# Mutating a helical minibinder against a Clp R domain

The target was a Clp R domain-containing protein from the Cyanobacteriota/Melainabacteria group.

Target sequence: MFERIRSLIELKAGIFDCFTTESLEVIAIAESEARSLRHCFIGTEHILLGLIAEREGMAGQVLTAHGVELGKARLEVARLRGASKARIPTELPFTPSAKRLLEEALKQSKSSGLSYVCTEHLLLALITPERGASVKVLRDLGISLDNLTADLKTGS

Starting binder: SNSEDAALEILFESMSPADQRELRSLMRQLERVENRGDDPETAYKLSKIEDAIFKLVKKNIAKYLARSKDEEINDILGRLLKKLNQ

This is the structural model for those sequences.
Amino acid sequence: MFERIRSLIELKAGIFDCFTTESLEVIAIAESEARSLRHCFIGTEHILLGLIAEREGMAGQVLTAHGVELGKARLEVARLRGASKARIPTELPFTPSAKRLLEEALKQSKSSGLSYVCTEHLLLALITPERGASVKVLRDLGISLDNLTADLKTGS
Amino acid sequence: SNSEDAALEILFESMSPADQRELRSLMRQLERVENRGDDPETAYKLSKIEDAIFKLVKKNIAKYLARSKDEEINDILGRLLKKLNQ
Repeated sequence: MFERIRSLIELKAGIFDCFTTESLEVIAIAESEARSLRHCFIGTEHILLGLIAEREGMAGQVLTAHGVELGKARLEVARLRGASKARIPTELPFTPSAKRLLEEALKQSKSSGLSYVCTEHLLLALITPERGASVKVLRDLGISLDNLTADLKTGS
Repeated sequence: SNSEDAALEILFESMSPADQRELRSLMRQLERVENRGDDPETAYKLSKIEDAIFKLVKKNIAKYLARSKDEEINDILGRLLKKLNQ
């Protein structure tokens, strides 16, 4: 119980203190993409759009090298869920899978001996489960998760 | 960390039986909801359960700090409270 309460507090305020500028931009873009699609939440699919659009970090460079295009990815994300007709809230909640992605990214950074969560940690955390909305988008775009993982681990 | 987990356990043991039952109930609700999937209703419901947990934890940290002389525990809980107020 108490370990879970601590992790919830960390997700609320502490985890983003560990994010690089590029990783914070990924999250900001993910929220902006969700709003543009009129989605009332931030899912792993929106974090993926943020990773594609943020080009200074390693994740964006690797994704571009593998032929991932933001426009095509955005269309695939829109296909997963249509626009909400409801009022879009001021703050968008993260889905359960998006929260697990953020927690796993912190774990990936710590396992590498780093004090900061870089964009490659977010991308590794996104693709490691090999299922979910973000993985479906990548596979529908014809992207090899094994090849992405290999490039992320050898390039780090 | 182990020290933050221990401080939260000490906090919990200092809470009223009613607040202890409420926190346990909220943590069970959290576990059930976070395992449902990623639809928007689930994301919204999860956020509301978390807000209720944070409100309850903040209230009880404030009560604990008002009466406690344990500087080590107070330092840890004070840092957690600062995060909760962000």

The starting design had 86 residues in four helices, all touching the target's N-terminal stretch, from Met1 to Ala13. The binder's middle loop and third helix also covered target residues Pro93 to Lys99. All structures and binding changes here were computed, not measured. Each variant was built on and compared with the incumbent, the best design so far.

## 1. F54L

Predicted binding rose with F54L, which became the incumbent. In helix 3, leucine touched the same target residues as phenylalanine: Leu8, Ile9 and Lys12. Binder Ile53 now reached target Leu8, and binder Asp51 formed a salt bridge with Lys12, suggesting that the smaller side chain let its neighbors settle closer.

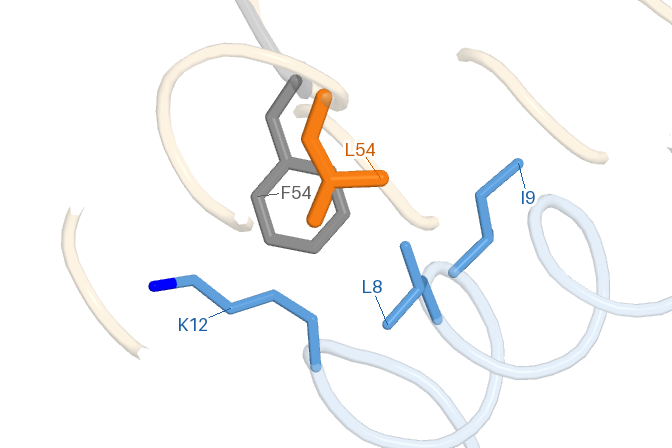
F54L beside target Leu8, Ile9 and Lys12, with the old side chain gray, the new one orange and target residues blue. Each close-up shows one of several predicted models, with close polar atoms joined by dashes; only those that persist from model to model count as bonds in the text.

## 2. D5Q+E34M+I53L

D5Q+E34M+I53L was probably neutral for binding, and the incumbent stayed. Binder Gln5 gave up a salt bridge to target Arg6 but replaced an unfavorable charge pairing with Glu3 by a hydrogen bond. Binder Met34 traded the Arg4 bridge for packing against Pro96 and Arg100, while Leu53 added target Ile5. Gains and losses may have canceled.

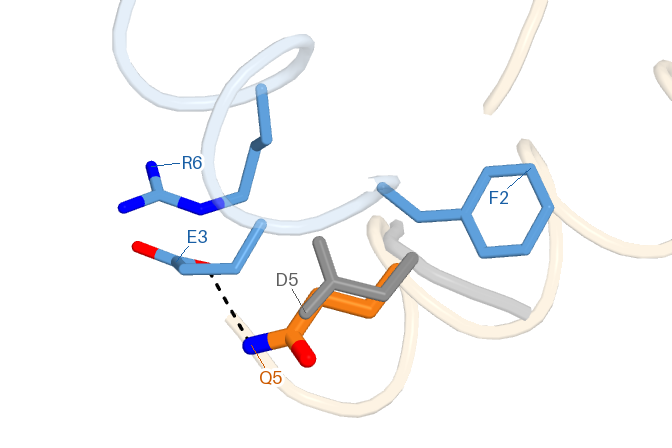
D5Q with target Phe2, Glu3 and Arg6.

## 3. S47D+D75A+L84I

Calculations indicated that S47D+D75A+L84I favored complex formation, and all three were carried forward. Binder Ser47 had only grazed the target, whereas aspartate bridged to both Lys12 and Lys99. In helix 4, position 75 stayed off the interface and Ile84 kept the contact with target Ile9. The new charge pairs were the likeliest cause, though S47D was never tested alone.

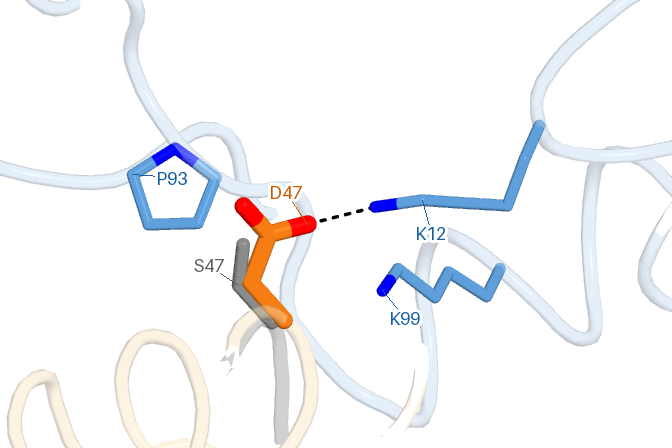
S47D with target Lys12, Pro93 and Lys99.

## 4. E34D+G37S+V57A

Predicted affinity for E34D+G37S+V57A fell sharply. At the end of binder helix 2, the shorter Asp34 lost both the salt bridge to target Arg4 and the backbone hydrogen bond to Arg100. Binder positions 37 and 57 had scarcely touched the target, but replacing a loop glycine or shrinking a valine could have disturbed the binder's own shape.

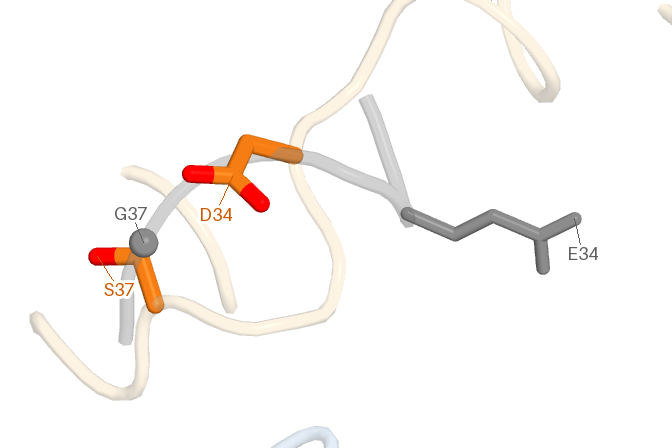
E34D and G37S, with the old binder laid onto the new pose and no target residue near enough to draw.

## 5. F12W+L23I+D38K

F12W+L23I+D38K probably impaired binding severely. Binder Trp12 still covered target Met1 and Phe2, but Ile23 lost Ile5. In the binder's loop, Asp38 had hydrogen-bonded to the side chain and backbone of target Ser97; lysine, which cannot accept such bonds, made no lasting contact.

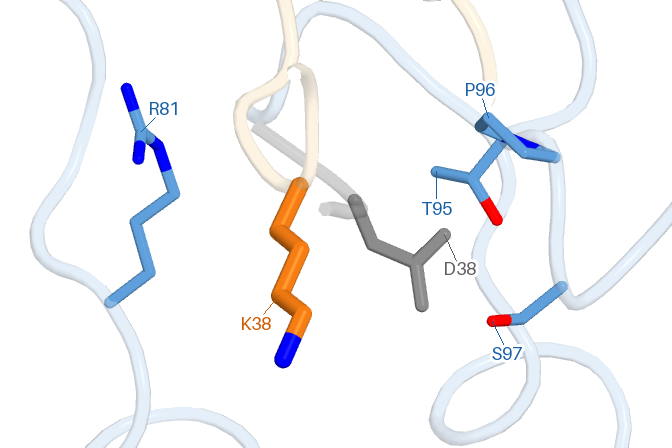
D38K with target Arg81, Thr95, Pro96 and Ser97.

## 6. E34D+E50I+L80F

Modelled binding dropped steeply with E34D+E50I+L80F. Binder Ile50 kept its packing against target Leu8 and Lys99 but gave up glutamate's bridges to Lys12 and Lys99, and binder Asp47 also lost Lys12. Yet Asp34 now paired with target Arg4 and Arg100, and Phe80 added Arg6. These mixed changes singled out no culprit.

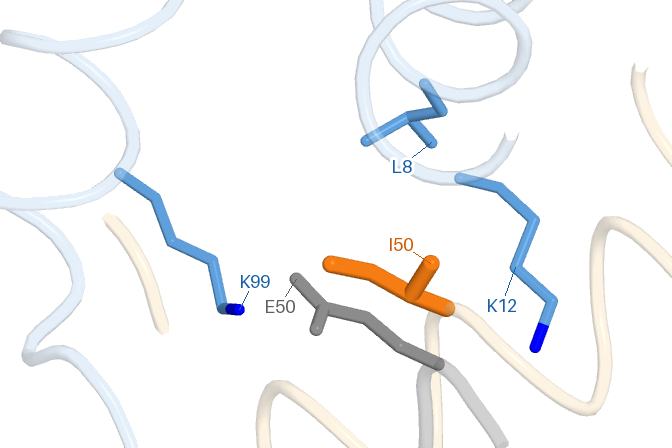
E50I with target Leu8, Lys12 and Lys99.

## 7. E34I+L80W+K83I

E34I+L80W+K83I was probably a much worse binder. Its Ile34 could not pair with target Arg4, Trp80 stayed on Ile9, and position 83 shifted from Ile9 to Ala13. Binder Asp47 and Glu50 both lost their bridges to Lys12, so the bulkier helix 4 may have unsettled neighboring contacts.

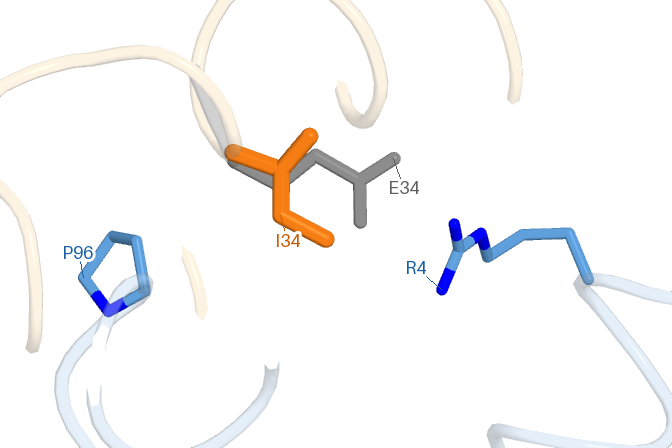
E34I with target Arg4 and Pro96.

## 8. D38W

By calculation, D38W strongly disfavored the complex. Tryptophan spread across target Cys40, Phe41, Pro93, Thr95 and Pro96 but abandoned the hydrogen bonds to Ser97. Binder Glu34, Pro40 and Thr42 also lost contacts. The added surface apparently could not replace a precise polar anchor.

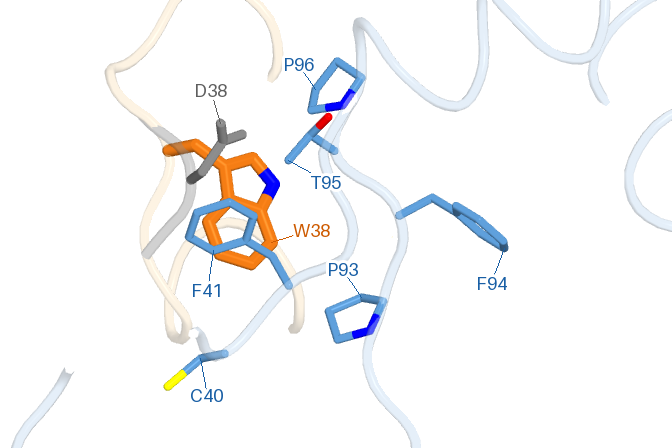
D38W with target Cys40, Phe41 and Pro93 through Pro96, the old binder laid onto the new pose.

## 9. E50K

Predicted affinity went far down for E50K. Binder Glu50 had bridged target Lys12 and Lys99; lysine kept the Leu8 packing but put a positive charge beside Lys99. Repulsion in this basic patch was a plausible cause.

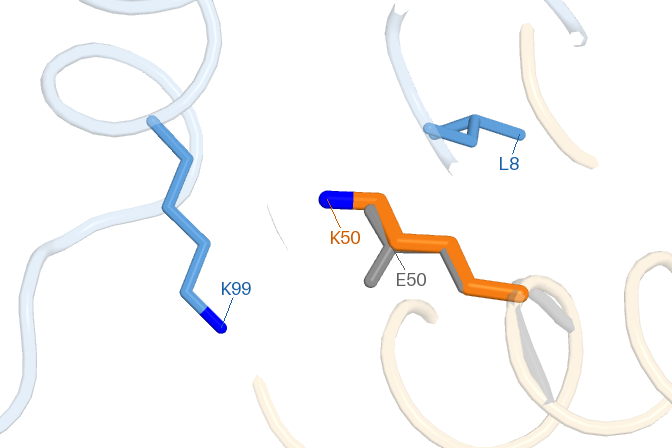
E50K with target Leu8 and Lys99, the old binder laid onto the new pose.

## 10. L46Y

L46Y was a probable impairment. In helix 3, tyrosine kept leucine's contacts with target Pro96 and Lys99 and added a hydrogen bond to Arg4. Nearby, binder Leu30 moved from Arg4 to target Leu8, and Glu34 exchanged its backbone bond to Arg100 for a salt bridge. The ring may have crowded the site, but the contacts gave no clear explanation.

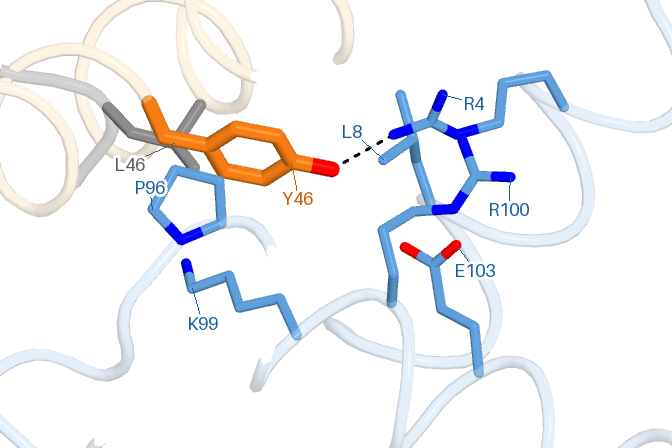
L46Y with target Arg4, Leu8, Pro96, Lys99, Arg100 and Glu103.

## 11. D38S

Computed binding fell heavily with D38S. Serine lost the contacts with target Thr95 and Ser97, leaving a backbone hydrogen bond to Arg81. Being small and polar was apparently insufficient: the site seemed to need aspartate's carboxylate.

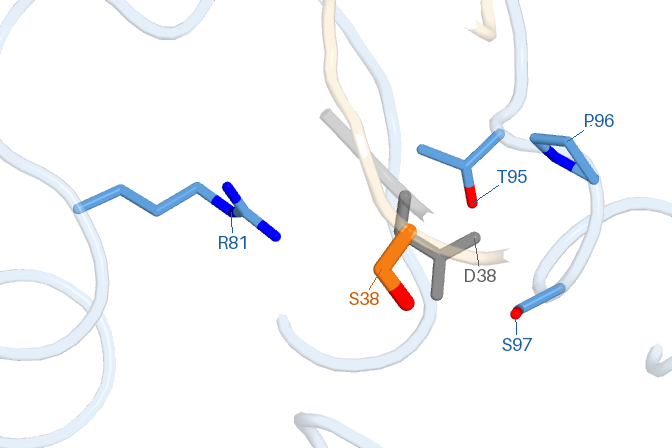
D38S with target Arg81, Thr95, Pro96 and Ser97.

## 12. L23F+E50P+Q86M

L23F+E50P+Q86M probably bound far less well. Binder Phe23 added target Met1 and the terminal Met86 settled against Ala13, but Pro50 kept only Leu8, losing both lysines. Proline also lacks a backbone amide hydrogen and may have distorted helix 3.

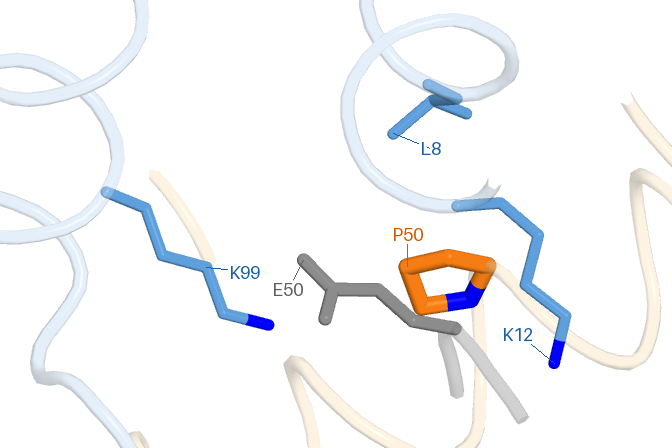
E50P with target Leu8, Lys12 and Lys99.

## 13. T42A+K45E+E50I

Calculations favored binding for T42A+K45E+E50I, which became the incumbent. Binder Ala42 still touched target Pro96, position 45 remained off the interface, and Ile50 packed against Leu8 and Lys99 without salt bridges. The binder's loop shifted: Gly37 gained backbone hydrogen bonds to target Ser97, while Asp38 kept its bond to that serine's side chain and switched from its backbone to Ala133's.

E50I had also appeared in variant 6, so its companions evidently mattered, and no single mutation could take the credit.

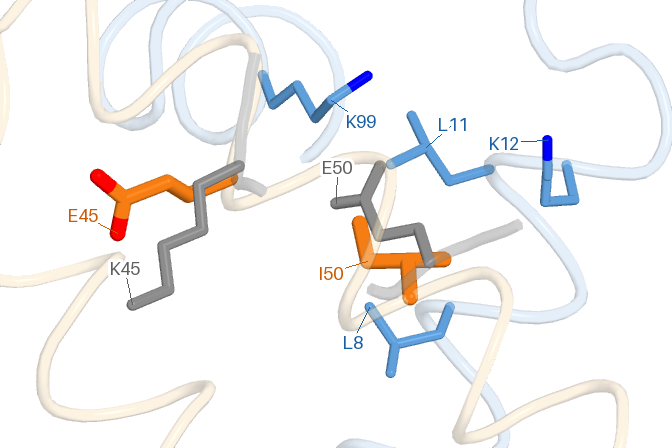
E50I and K45E with target Leu8, Leu11, Lys12 and Lys99.

## 14. L8R+M27Y+D47F

Predicted affinity for L8R+M27Y+D47F dropped markedly. Binder Leu8 had nestled against target Phe2, Ile5 and Arg6; arginine kept only Phe2 and brought a like charge near Arg6. Binder Tyr27 hydrogen-bonded to the backbone of target Met1 but lost Ile5, and Phe47 forfeited the Lys99 bridge. Both hydrophobic packing and charge matching seemed to suffer.

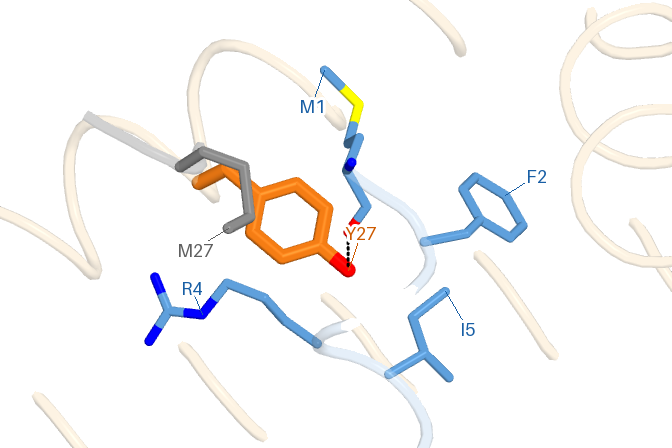
M27Y with target Met1, Phe2, Arg4 and Ile5.

## 15. D38Y

D38Y was probably a major setback for binding. Tyrosine lost the hydrogen bonds to target Ser97 and Ala133 and only brushed Arg81 and Ser97. Removing aspartate's charge from beside target Glu45 apparently did not compensate.

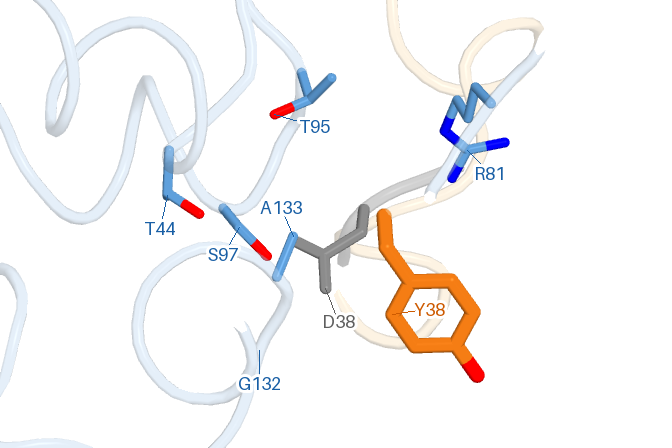
D38Y with target Thr44, Arg81, Thr95, Ser97, Gly132 and Ala133.

## 16. E34K+P40N+A42I

Modelled binding declined sharply with E34K+P40N+A42I. Binder Lys34 lost the bridge to target Arg4, although Glu31 took it up. Asn40 exchanged target Arg81 for Cys40, and Ile42 stayed on Pro96. The binder's loop lost its bonds from Gly37 to Ser97 and from Asp38 to Ala133, perhaps displaced by these flanking changes.

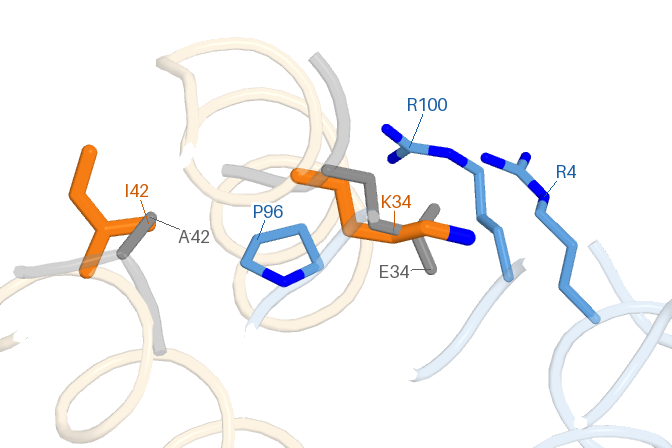
E34K and A42I with target Arg4, Pro96 and Arg100.

## 17. L30I+V33R+P40L

L30I+V33R+P40L was probably neutral for binding and was not kept. Binder Ile30 retained target Leu8, Arg33 stayed peripheral, and Leu40 moved from Phe41 and Arg81 to Cys40 and Pro93. Binder Gly37 lost its Ser97 bonds, possibly offset by Asp38 regaining target Thr95.

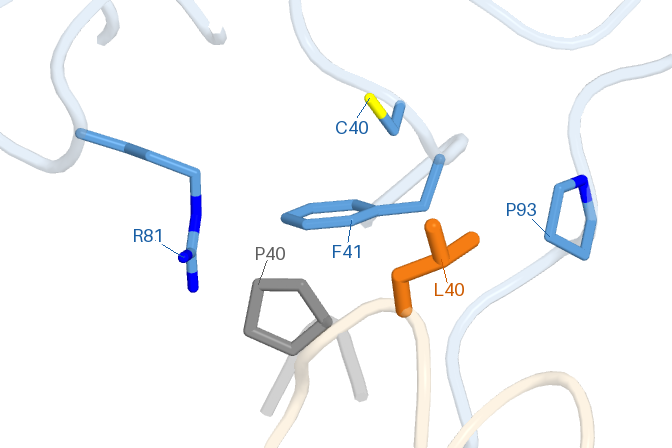
P40L with target Cys40, Phe41, Arg81 and Pro93.

## The final design and what the target wants

Variant 13 was the overall best, carrying T42A+K45E+S47D+E50I+F54L+D75A+L84I. It was predicted to bind far better than the start, with a confidently modelled interface.

Final binder: SNSEDAALEILFESMSPADQRELRSLMRQLERVENRGDDPEAAYELDKIIDAILKLVKKNIAKYLARSKDEEINAILGRLLKKINQ

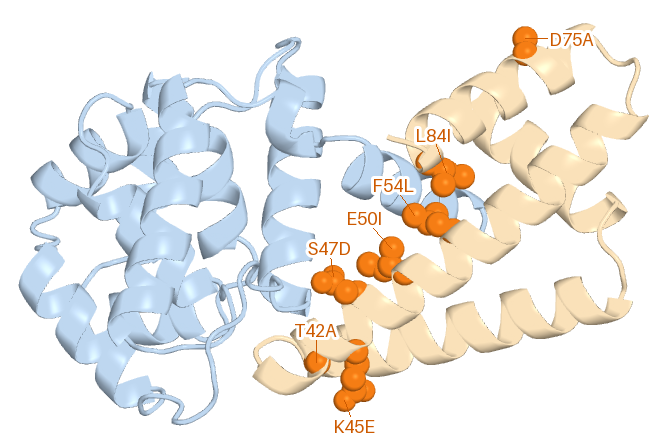
The final complex, with the target pale blue, the binder pale orange and side chains that differ from the start as orange spheres.

The predictions favored hydrophobic coverage of the target's N-terminal stretch: binder Leu8, Phe12, Leu23 and Met27 around target Met1, Phe2 and Ile5, and binder Leu30, Ile50, Ile53, Leu54, Leu80 and Ile84 around target Leu8 and Ile9. In single mutations, leucine beat phenylalanine at binder position 54 and tyrosine at 46.

Around that core, the best design placed acids opposite the target's basic residues: Asp5 at Arg6, Glu34 at Arg4, Asp47 at Lys99 and Asp51 at Lys12. Not every bridge was essential, since isoleucine at 50 and methionine at 34 were tolerated in some combinations.

The clearest predicted preference was for binder Asp38 hydrogen-bonding to target Ser97, where tryptophan, serine and tyrosine each cost heavily. The predictions also argued against lysine at binder position 50 and, from combined mutations only, against proline there, arginine at 8 and lysine at 34 or 38.